# Designing a minibinder for a cyclophilin-like protein: questions and answers on each mutation

The target is the Cyclophilin TM1367-like domain-containing protein from Candidatus Woesearchaeota archaeon.

Target sequence: MNVKIKDKEFSCNLLDDEVAKSIPLPIKGNLSRWGDEVYVLVDFDIKMKDDGKIFEVGDMIYWKSNKTGNRGIAIFFGNTPNSDKPKANDACACRLIGKLEGKNWDISDVKKGDCMELF
Starting binder sequence: MKVKKLKLVDIEFIGNSIQLTVEDQNGKEYIATLNLDEENPDGNSMAIYDENWDLLARVDKIEPFDGEPGKFDAEKFIEKALEVLKEIQ

The predicted pose of the binder on its target:
Amino acid sequence: MNVKIKDKEFSCNLLDDEVAKSIPLPIKGNLSRWGDEVYVLVDFDIKMKDDGKIFEVGDMIYWKSNKTGNRGIAIFFGNTPNSDKPKANDACACRLIGKLEGKNWDISDVKKGDCMELF
Amino acid sequence: MKVKKLKLVDIEFIGNSIQLTVEDQNGKEYIATLNLDEENPDGNSMAIYDENWDLLARVDKIEPFDGEPGKFDAEKFIEKALEVLKEIQ
């Protein structure tokens, strides 16, 4: 899987997992940023087992909010707000679907509204 | 530069969290994130970041708030964020 965030490109290794294989591509949208989490909203619903809230830098997840009904694909580049870990919002069910290749990504200039593409 | 005033630029409701984007009198942006702990009233917290998402301050045990979009008092927490920014300068 290829990921483009603003003017930066990344490669993501999808897991051999039913949810990961079910992600319809391409996805393009305006991103949101929540600490060092970057995400795009999606409109598809995939049934899944929740993997919990604690992840690792470079993890890609599919998430669904029990509070808002929103769904998305997120990538953790570091810690999320009010946490010393890459932690998803407590209101979300989350499924690990992939892992970015590489290390030391610089997202310091990425802001809400920038383009995010998965393809 | 010394922060004197903050105005609300944007607000986003993210599950049990609220993200306030604020701007000081010089046009410098900060982000205040509020986290609501529905099970423990003393678990509510606020974190303040600069525009590059570098953490500037964390405040634990903030007062309870209503996270419902039509009921949330953004001005109260903008004033709290200003108070904190003034302390750390």
């Amino acid at each position: 899987m290829n990921v483009k965030i603003k003017d930066k490109e990344f490669s993501c290794n999808l897991l051999d997992d039913e949810v990961a294989k079910s992600i319809p591509l391409p996805i393009k949208g305006n991103l949101s940023r929540w600490g060092d989490e970057v995400y795009v909203l999606v409109d598809f619903d995939i049934k899944m087992k929740d993997d919990g809230k604690i992840f690792e830098v470079g993890d890609m997840i599919y998430w669904k909010s029990n509070k808002t009904g929103n769904r998305g694909i997120a990538i953790f580049f570091g810690n999320t707000p009010n946490s010393d870990k890459p932690k998803a919002n407590d209101a979300c069910a989350c499924r690990l679907i992939g892992k970015l290749e590489g290390k030391n990504w610089d997202i310091s200039d990425v802001k809400k509204g920038d383009c995010m593409e998965l393809f | 530069m010394k922060v004197k005033k903050l105005k609300l630029v944007d607000i986003e409701f993210i599950g049990n969290s609220i993200q306030l984007t604020v701007e000081d009198q010089n046009g410098k942006e900060y982000i205040a994130t509020l986290n609501l702990d529905e099970e423990n009233p003393d678990g509510n917290s606020m974190a303040i970041y600069d525009e590059n998402w570098d953490l500037l301050a964390r405040v634990d045990k903030i007062e309870p708030f209503d996270g419902e979009p039509g009921k949330f008092d953004a001005e109260k927490f903008i004033e709290k964020a200003l108070e904190v920014l003034k302390e750390i300068q």

Every structure, contact and outcome below is computed by models rather than measured, so real experiments could show different effects on binding.

## Y49→L

Q: The starting binder is the first incumbent. Its Y49, on strand 4, rests against the target's P81. What happens when this tyrosine becomes leucine?

A: The mutation is predicted to be harmful, and plainly so, so Y49 stays. In the model, L49 has no lasting contact with the target. Leucine is nonpolar but has no aromatic ring, and the likely loss is the ring's broad face against the proline.

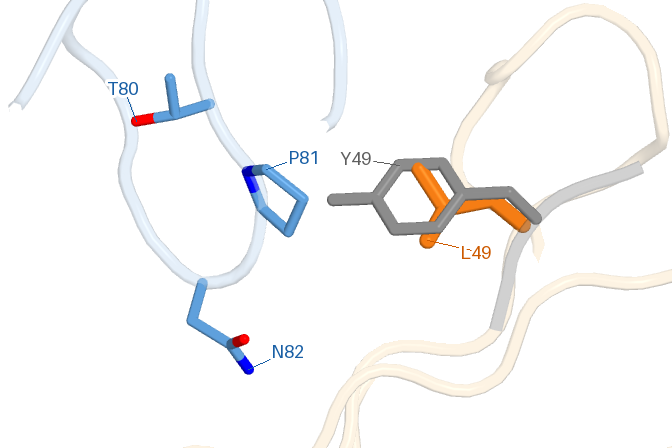
Close-up of Y49→L, with the old side chain in gray, the new one in orange and target residues T80, P81 and N82 in blue. Throughout, dashed lines are the polar contacts of just the one model drawn; only those that persist from model to model count as bonds in the text.

## N16→Y/E51→Q

Q: Binder residue N16 sits in a loop, where its side chain hydrogen-bonds to the target's K67 and its backbone to the target's N89. E51, in another loop, only grazes the target's K111. How does the incumbent fare with tyrosine at 16 and glutamine at 51?

A: This pair is predicted to be harmful, again plainly, and neither mutation is kept. Y16 keeps the backbone bond to N89 and lies against K67, D90 and A91 of the target, while the backbone of Q51 now bonds to K111. More contact does not mean a better design here. One possible cost is charge, since glutamine is neutral where glutamate could attract a lysine, but the pair cannot be split.

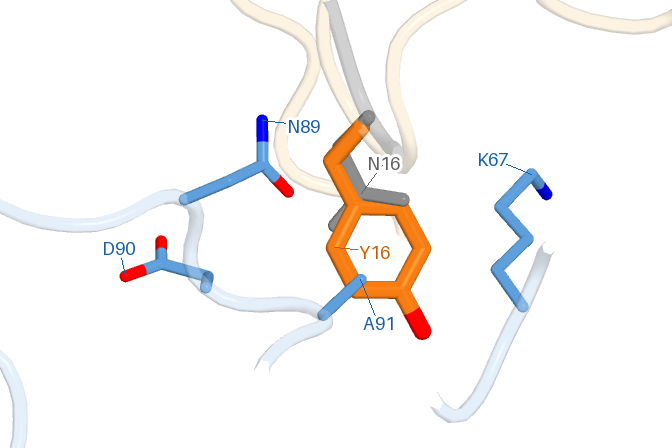
Close-up of N16→Y, with target residues K67, N89, D90 and A91.

## T33→S/N52→D

Q: T33, on strand 3 of the binder, leans on the target's P81. N52, in a loop, comes only loosely near the target's R33 and S108. Does it matter if they become serine and aspartate?

A: Hardly at all: the pair is predicted to be harmless, and the incumbent is left unchanged. S33 still rests against P81, and D52 forms a salt bridge with the target's K111, as expected when an acid meets a base. Meanwhile the binder's R58 loses its contact with the target's N82. The gain and the loss may roughly cancel.

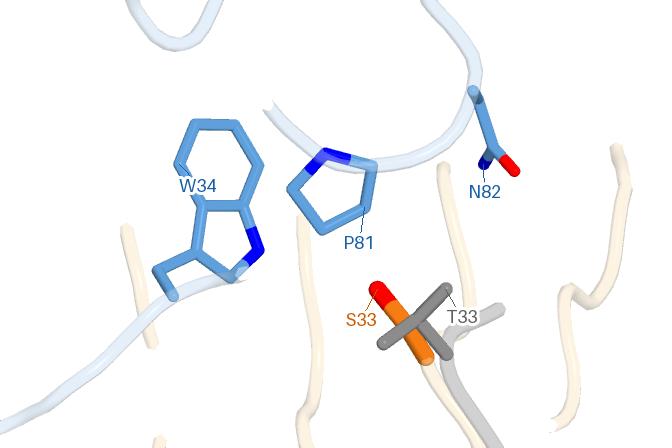
Close-up of T33→S, with target residues W34, P81 and N82.

## L20→I

Q: L20 lies on strand 2 of the binder and has no lasting contact with the target. Can swapping it for isoleucine, a side chain of the same size and greasiness but a different shape, change anything?

A: Yes. The mutation is predicted to be helpful by a plain margin, and I20 is carried forward in a new incumbent. It still does not touch the target. Nearby, the side chain of N16 now hydrogen-bonds to the target's N89 instead of K67, and S45 rests against the target's N82 rather than hydrogen-bonding to it. These small shifts do not explain the gain. Isoleucine, branched close to the backbone, generally suits strands, so a steadier binder is one possibility.

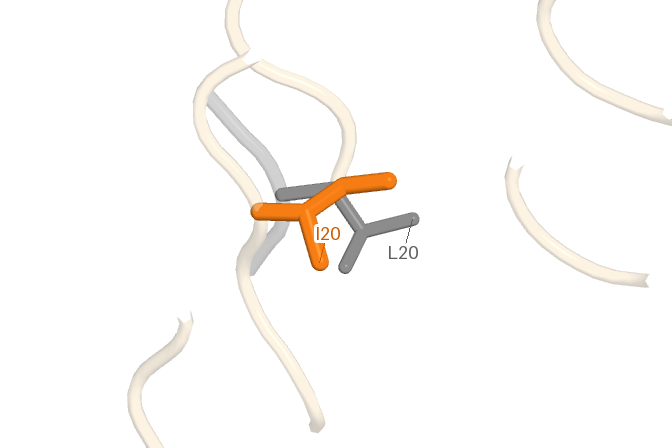
Close-up of L20→I, where no target residue is close enough to be drawn.

## N35→L/R58→L

Q: In the new incumbent, two polar side chains reach the target's backbone: N35, on strand 3, hydrogen-bonds to it at P81, and R58, on strand 5, does so at N82. Both also lie against the N82 side chain. What if both become leucine?

A: The pair is predicted to be harmful by a wide margin, so N35 and R58 remain. The model does not place either leucine reliably, so there are no new contacts to read. Leucine cannot make side-chain hydrogen bonds, and giving up two of them at once is a likely cost.

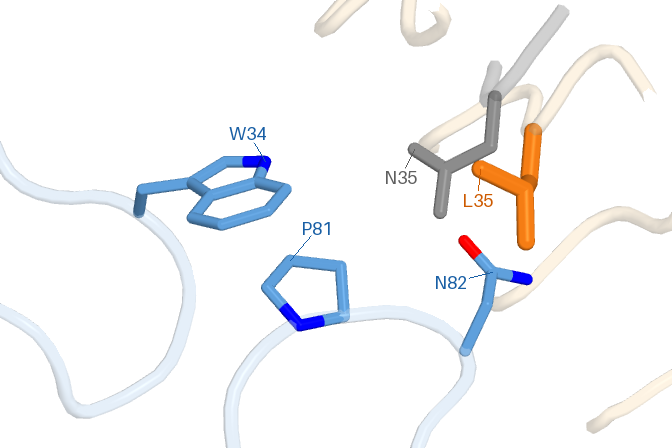
Close-up of N35→L, with target residues W34, P81 and N82.

## L36→K/R58→K

Q: L36, in a loop of the binder, does not touch the target. R58 hydrogen-bonds to the target's backbone at N82 and lies against that residue. Is lysine tolerated at both positions?

A: It is not: the design is predicted to be harmful to a large degree, and the incumbent stands. K58 still leans on N82 but loses the hydrogen bond, while K36 touches nothing. Elsewhere, binder residues Q19 and T33 come to rest on the target's W34, S45 gains a hydrogen bond to N82, and Q19 gives up its bond to the backbone of the target's R33. Lysine keeps arginine's positive charge, so charge alone does not seem to be enough at 58, though K36 may share the blame.

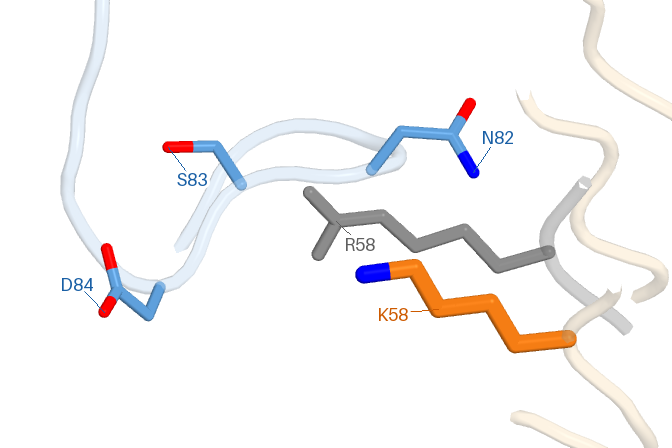
Close-up of R58→K, with target residues N82, S83 and D84.

## I18→V/N35→L

Q: I18, on strand 2, makes no lasting contact with the target. N35 hydrogen-bonds to the backbone of the target's P81 and touches N82. How does the incumbent respond to valine at 18 and leucine at 35?

A: Badly. The pair is predicted to be harmful by a large margin and is dropped. L35 still rests against N82 but no longer bonds to P81, V18 remains out of contact, and S45 hydrogen-bonds to N82 instead of leaning on it. The lost polar contact at 35 may matter, but the part played by V18 is unknown.

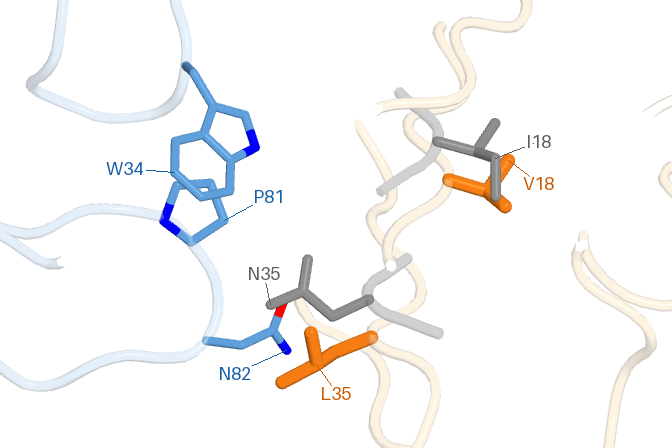
Close-up of N35→L and I18→V, with target residues W34, P81 and N82.

## A47→V/D54→T

Q: A47, on strand 4 of the binder, uses its backbone to hydrogen-bond to the target's N82. D54, in a loop, has no lasting contact. What do valine and threonine do in their place?

A: Together they are predicted to be helpful, a plain improvement, and both V47 and T54 are carried forward. The side chain of V47 now lies against N82 in place of the backbone bond, and S45 hydrogen-bonds to the same residue. T54 stays clear of the target. Valine offers more nonpolar surface than alanine, which may help, but no test here separates it from T54.

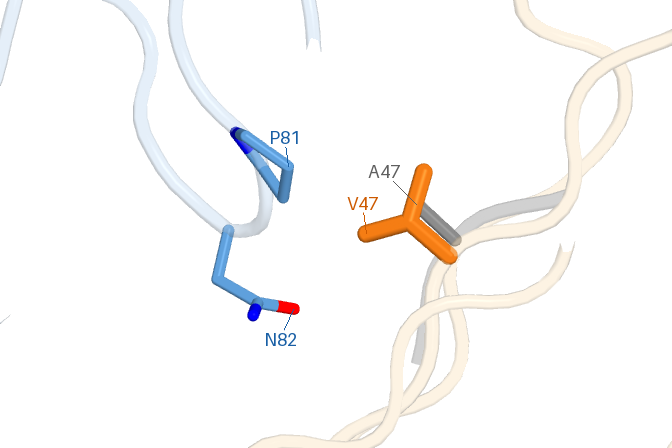
Close-up of A47→V, with target residues P81 and N82.

## E51→L

Q: In the current incumbent, the backbone of loop residue E51 hydrogen-bonds to the target's K111. Can the acidic side chain be replaced by leucine?

A: This single mutation is predicted to be harmful, and the drop is large, so E51 stays. L51 lies against K111 without the backbone bond. N16 regains a hydrogen bond to the target's K67, and V47 loses its contact with N82. The simplest reading is that a greasy side chain is a poor partner for a charged lysine.

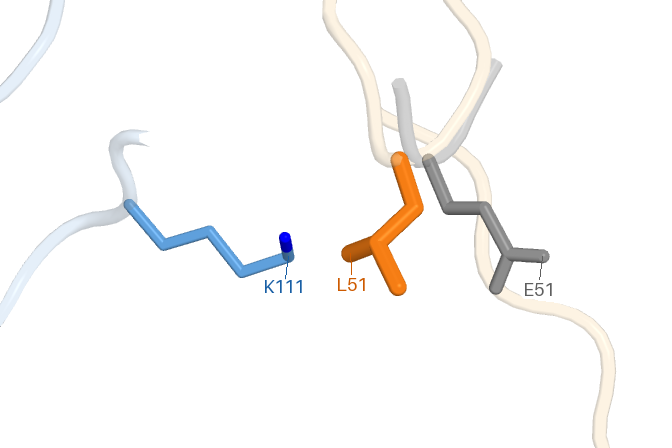
Close-up of E51→L, with target residue K111.

## E12→Y/S45→A

Q: E12, on strand 1 of the binder, makes a salt bridge with the target's K112 and hydrogen bonds to S32 and Y39. S45, on strand 4, hydrogen-bonds to the target's N82. What follows if they become tyrosine and alanine?

A: A large loss follows: the pair is predicted to be harmful, and the incumbent holds. The model is too unsure of both new residues for their contacts to be described. Tyrosine has no negative charge to offer K112 and alanine has no hydroxyl, so either change could contribute.

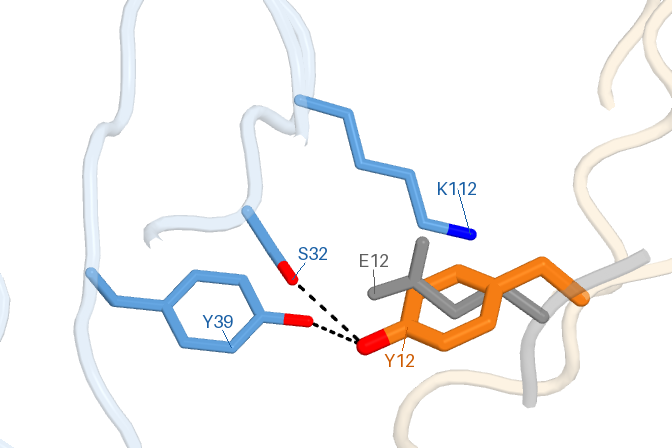
Close-up of E12→Y, with target residues S32, Y39 and K112.

## D10→M/N16→H

Q: D10, on strand 1, forms a salt bridge with the target's K112. N16 holds the target's N89 through its backbone. Do methionine and histidine serve as well?

A: They do not. The design is predicted to be harmful by a wide margin, and both old residues are retained. Neither new side chain is placed with any certainty. Methionine is uncharged and cannot replace the salt bridge, a likely part of the cost, though H16 cannot be cleared.

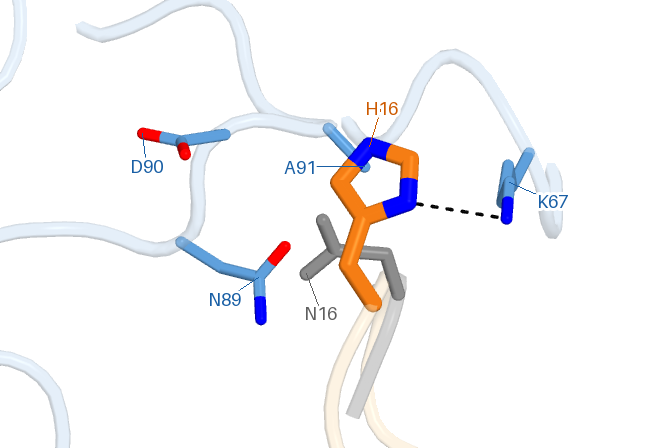
Close-up of N16→H, with target residues K67, N89, D90 and A91.

## Q19→W/R58→N

Q: Q19, on strand 2, hydrogen-bonds through its side chain to the backbone of the target's R33. R58, on strand 5, now rests against N82 without a hydrogen bond. What does the incumbent make of tryptophan and asparagine at these positions?

A: The pair is predicted to be harmful, with a large fall, and is not adopted. The modelled placement of both residues is unreliable. Tryptophan is far bulkier than glutamine and lacks its amide, so it may fit poorly at 19. Asparagine is also much shorter than arginine, and the two effects are not separated.

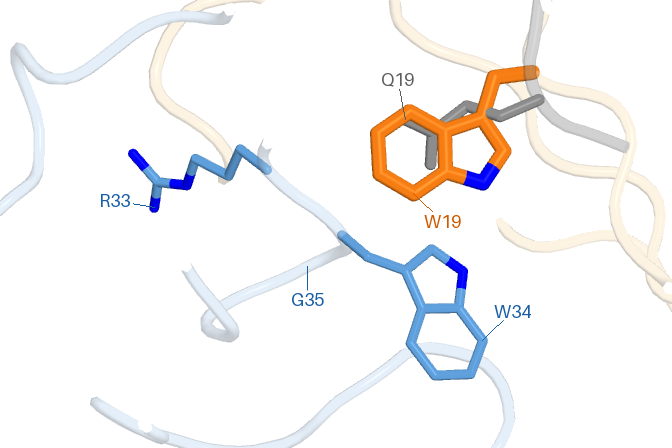
Close-up of Q19→W, with target residues R33, W34 and G35.

## M46→F/Y49→F

Q: M46, on strand 4, just brushes the target's N82, and Y49 on the same strand leans on P81. Can both be phenylalanine?

A: The answer is a large step down: the pair is predicted to be harmful, and the incumbent is unchanged. F49 keeps its place against P81, while F46 has no lasting contact. R58 gains a hydrogen bond to the backbone of P81, but S45 and V47 lose their contacts with N82. Phenylalanine lacks tyrosine's hydroxyl, which may matter at 49, yet F46 could equally be responsible.

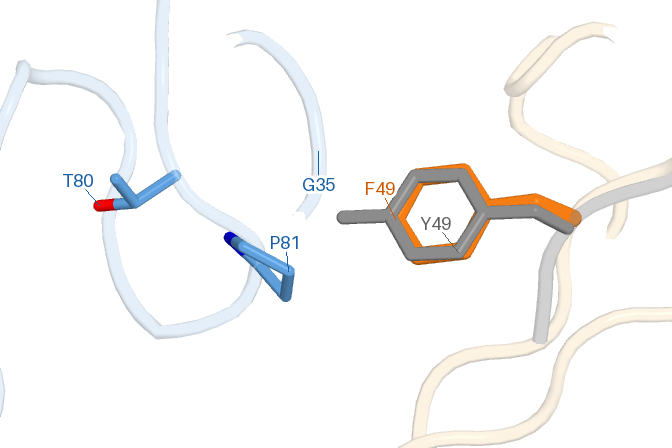
Close-up of Y49→F, with target residues G35, T80 and P81.

## E12→D/E51→P

Q: E12 pairs with the target's K112 and hydrogen-bonds to S32 and Y39, while the backbone of E51 bonds to K111. Is a shorter acid at 12, along with proline at 51, acceptable?

A: The pair is predicted to be harmful, plainly though not drastically, so neither is kept. D12 preserves the salt bridge and lies against K112 but loses the bonds to S32 and Y39. P51 merely skims K111. Aspartate has the right charge but less reach, which may explain part of the loss, and proline also removes a negative charge.

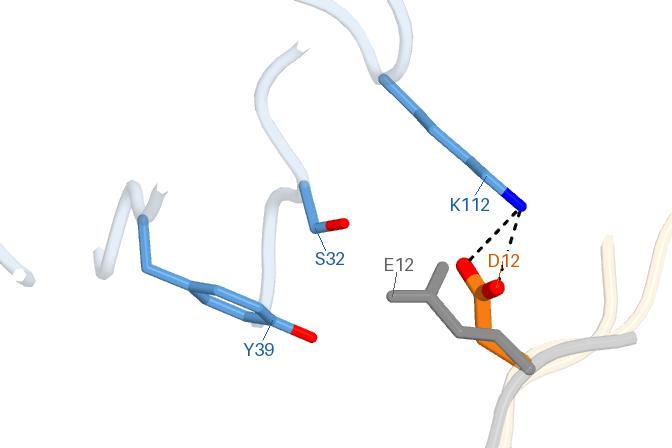
Close-up of E12→D, with target residues S32, Y39 and K112.

## S17→Q/M46→S

Q: S17, on strand 2, hydrogen-bonds to the target's N89, and M46 brushes N82. Would glutamine and serine do?

A: Predicted to be harmful by a large margin, this design is set aside. The model gives no dependable position for either residue. Glutamine is polar like serine but considerably larger, so crowding at 17 is one possibility. The change at 46 may matter too.

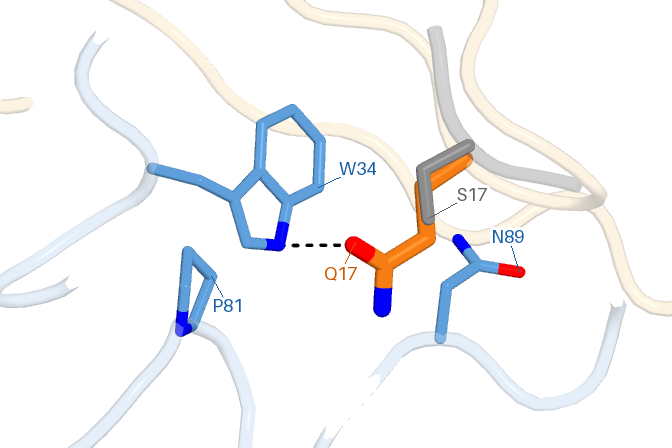
Close-up of S17→Q, with target residues W34, P81 and N89.

## I14→G/W53→F

Q: Two nonpolar binder residues meet the target's W34: I14 on strand 1, whose backbone also bonds to N89, and W53 in a loop, which additionally covers R33 and G35. How much depends on their bulk, if they become glycine and phenylalanine?

A: Enough to notice: the pair is predicted to be harmful, by a plain margin, and is rejected. G14 keeps the backbone bond but leaves W34, and F53 still meets R33 and G35 but not W34. N16 gains a hydrogen bond to K67, and N35 gains contact with P81, including a bond to its backbone. S45 and V47 lose their contacts with N82. Less nonpolar surface against W34 probably outweighs the gains.

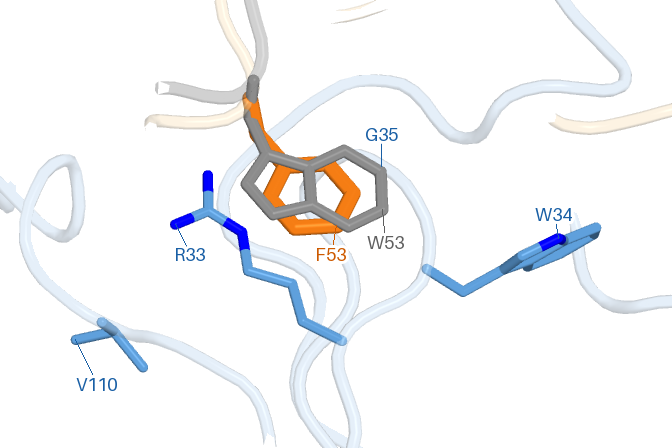
Close-up of W53→F, with target residues R33, W34, G35 and V110.

## S17→N

Q: Tested alone, what does asparagine do in place of S17, which hydrogen-bonds to the target's N89?

A: Very little. The mutation is predicted to be harmless, and the incumbent keeps its serine. N17 turns to the target's W34, hydrogen-bonding to it and lying against it. One polar contact seems to be traded for another of similar worth.

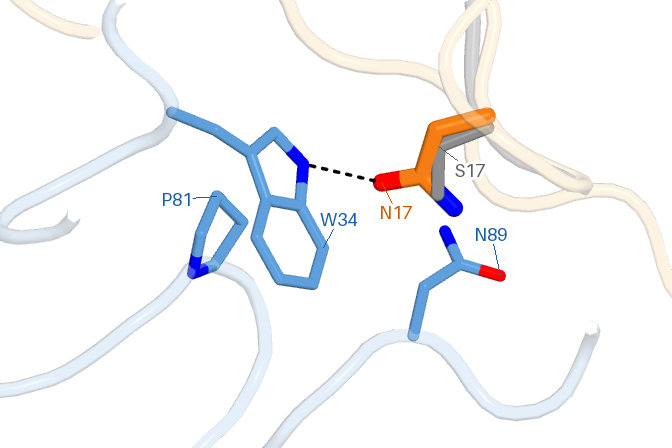
Close-up of S17→N, with target residues W34, P81 and N89.

## N16→Q/V47→N

Q: The backbone of N16 bonds to the target's N89, and V47 rests against N82. What if 16 becomes the slightly longer glutamine and 47 the polar asparagine?

A: The pair is predicted to be harmful, and heavily so; the incumbent survives. Q16 only skirts K67, N89 and D90, while N47 hydrogen-bonds to N82. E51 gains a salt bridge with K111, and Q19 and T33 move onto W34. In exchange, E12 loses its bond to S32, S17 its bond to N89, and Q19 its bond to the backbone of R33. The extra length at 16 may disturb a close fit, but N47 is not ruled out.

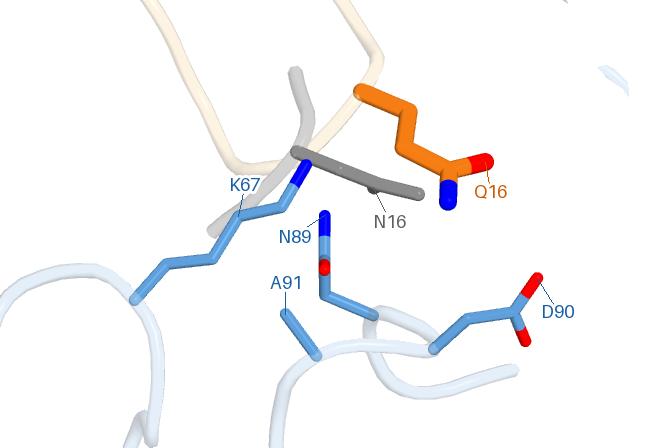
Close-up of N16→Q, with target residues K67, N89, D90 and A91.

## N35→L/R58→L, on the current incumbent

Q: The double leucine returns, now on a binder that carries I20, V47 and T54. Here N35 only grazes the target's N82, and R58 lies against N82 without a hydrogen bond. Does the changed setting alter the result?

A: It does. The pair is now predicted to be helpful, a plain gain, and L35 and L58 are carried forward. L35 rests against P81 and L58 against N82, while S17 shifts its hydrogen bond from N89 to W34. With no backbone hydrogen bonds left to lose at 35 and 58, added nonpolar contact may now be worth more. Which leucine matters more is unknown.

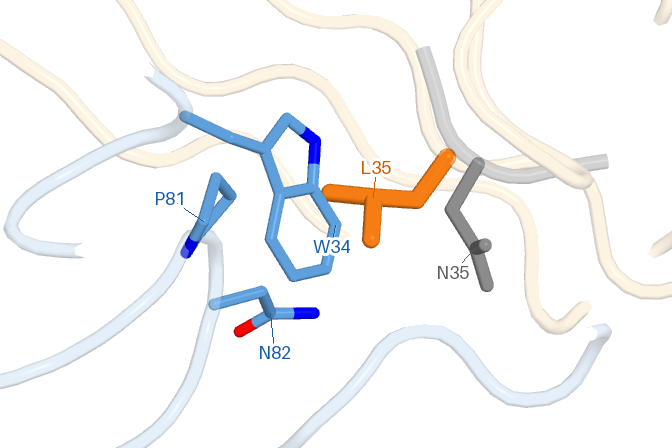
Close-up of N35→L, with target residues W34, P81 and N82.

## The final design

The last incumbent is the best overall. It differs from the start by L20→I, A47→V, D54→T, N35→L and R58→L, and is predicted to be far better.

Final binder sequence: MKVKKLKLVDIEFIGNSIQITVEDQNGKEYIATLLLDEENPDGNSMVIYDENWTLLALVDKIEPFDGEPGKFDAEKFIEKALEVLKEIQ

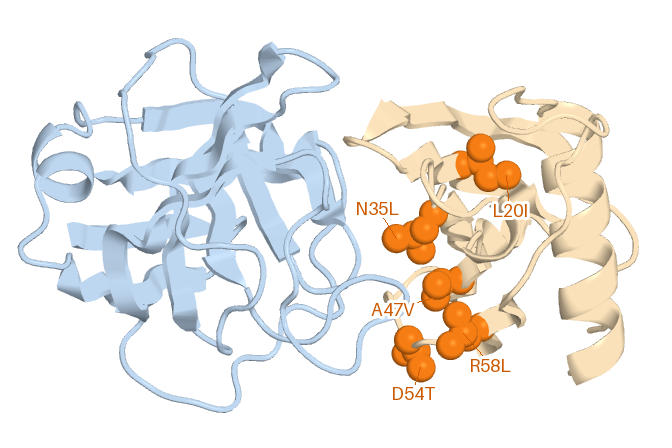
The whole final complex, target in pale blue and binder in pale orange, with the side chains that differ from the start as orange spheres.

## What this target wants from a binder

The predictions favor acidic side chains opposite the target's lysines. D10 and E12 face K112, and E38, never varied, faces K67. E51 sits by K111, and all three neutral replacements there score worse, leucine even on its own. At 12, length seems to count as well as charge, though both tests there included a second mutation.

Around the target's W34, they favor nonpolar bulk from I14 and W53, which were trimmed only together. Near P81, Y49 looks valuable: leucine alone is harmful, and phenylalanine fails in company with F46. T33 also touches P81, and serine there looks harmless alongside D52.

Small or medium polar residues suit the stretch from 16 to 19. N16 resists tyrosine, histidine and glutamine, though always in pairs. At 17, serine and asparagine are about equal, while Q19 holds the backbone of R33. S45, which bonds to N82, was changed only alongside E12.

Next to P81 and N82, the final design uses V47, L35 and L58. The leucines carry a warning: the same pair is harmful in one setting and helpful in another, so a mutation should be retested when its surroundings change. I20 shows that a residue with no target contact can still matter.

What to avoid, on these predictions, is removing negative charge beside the lysines, thinning the nonpolar cover on W34, and giving up a side-chain hydrogen bond to the target's backbone without something to replace it.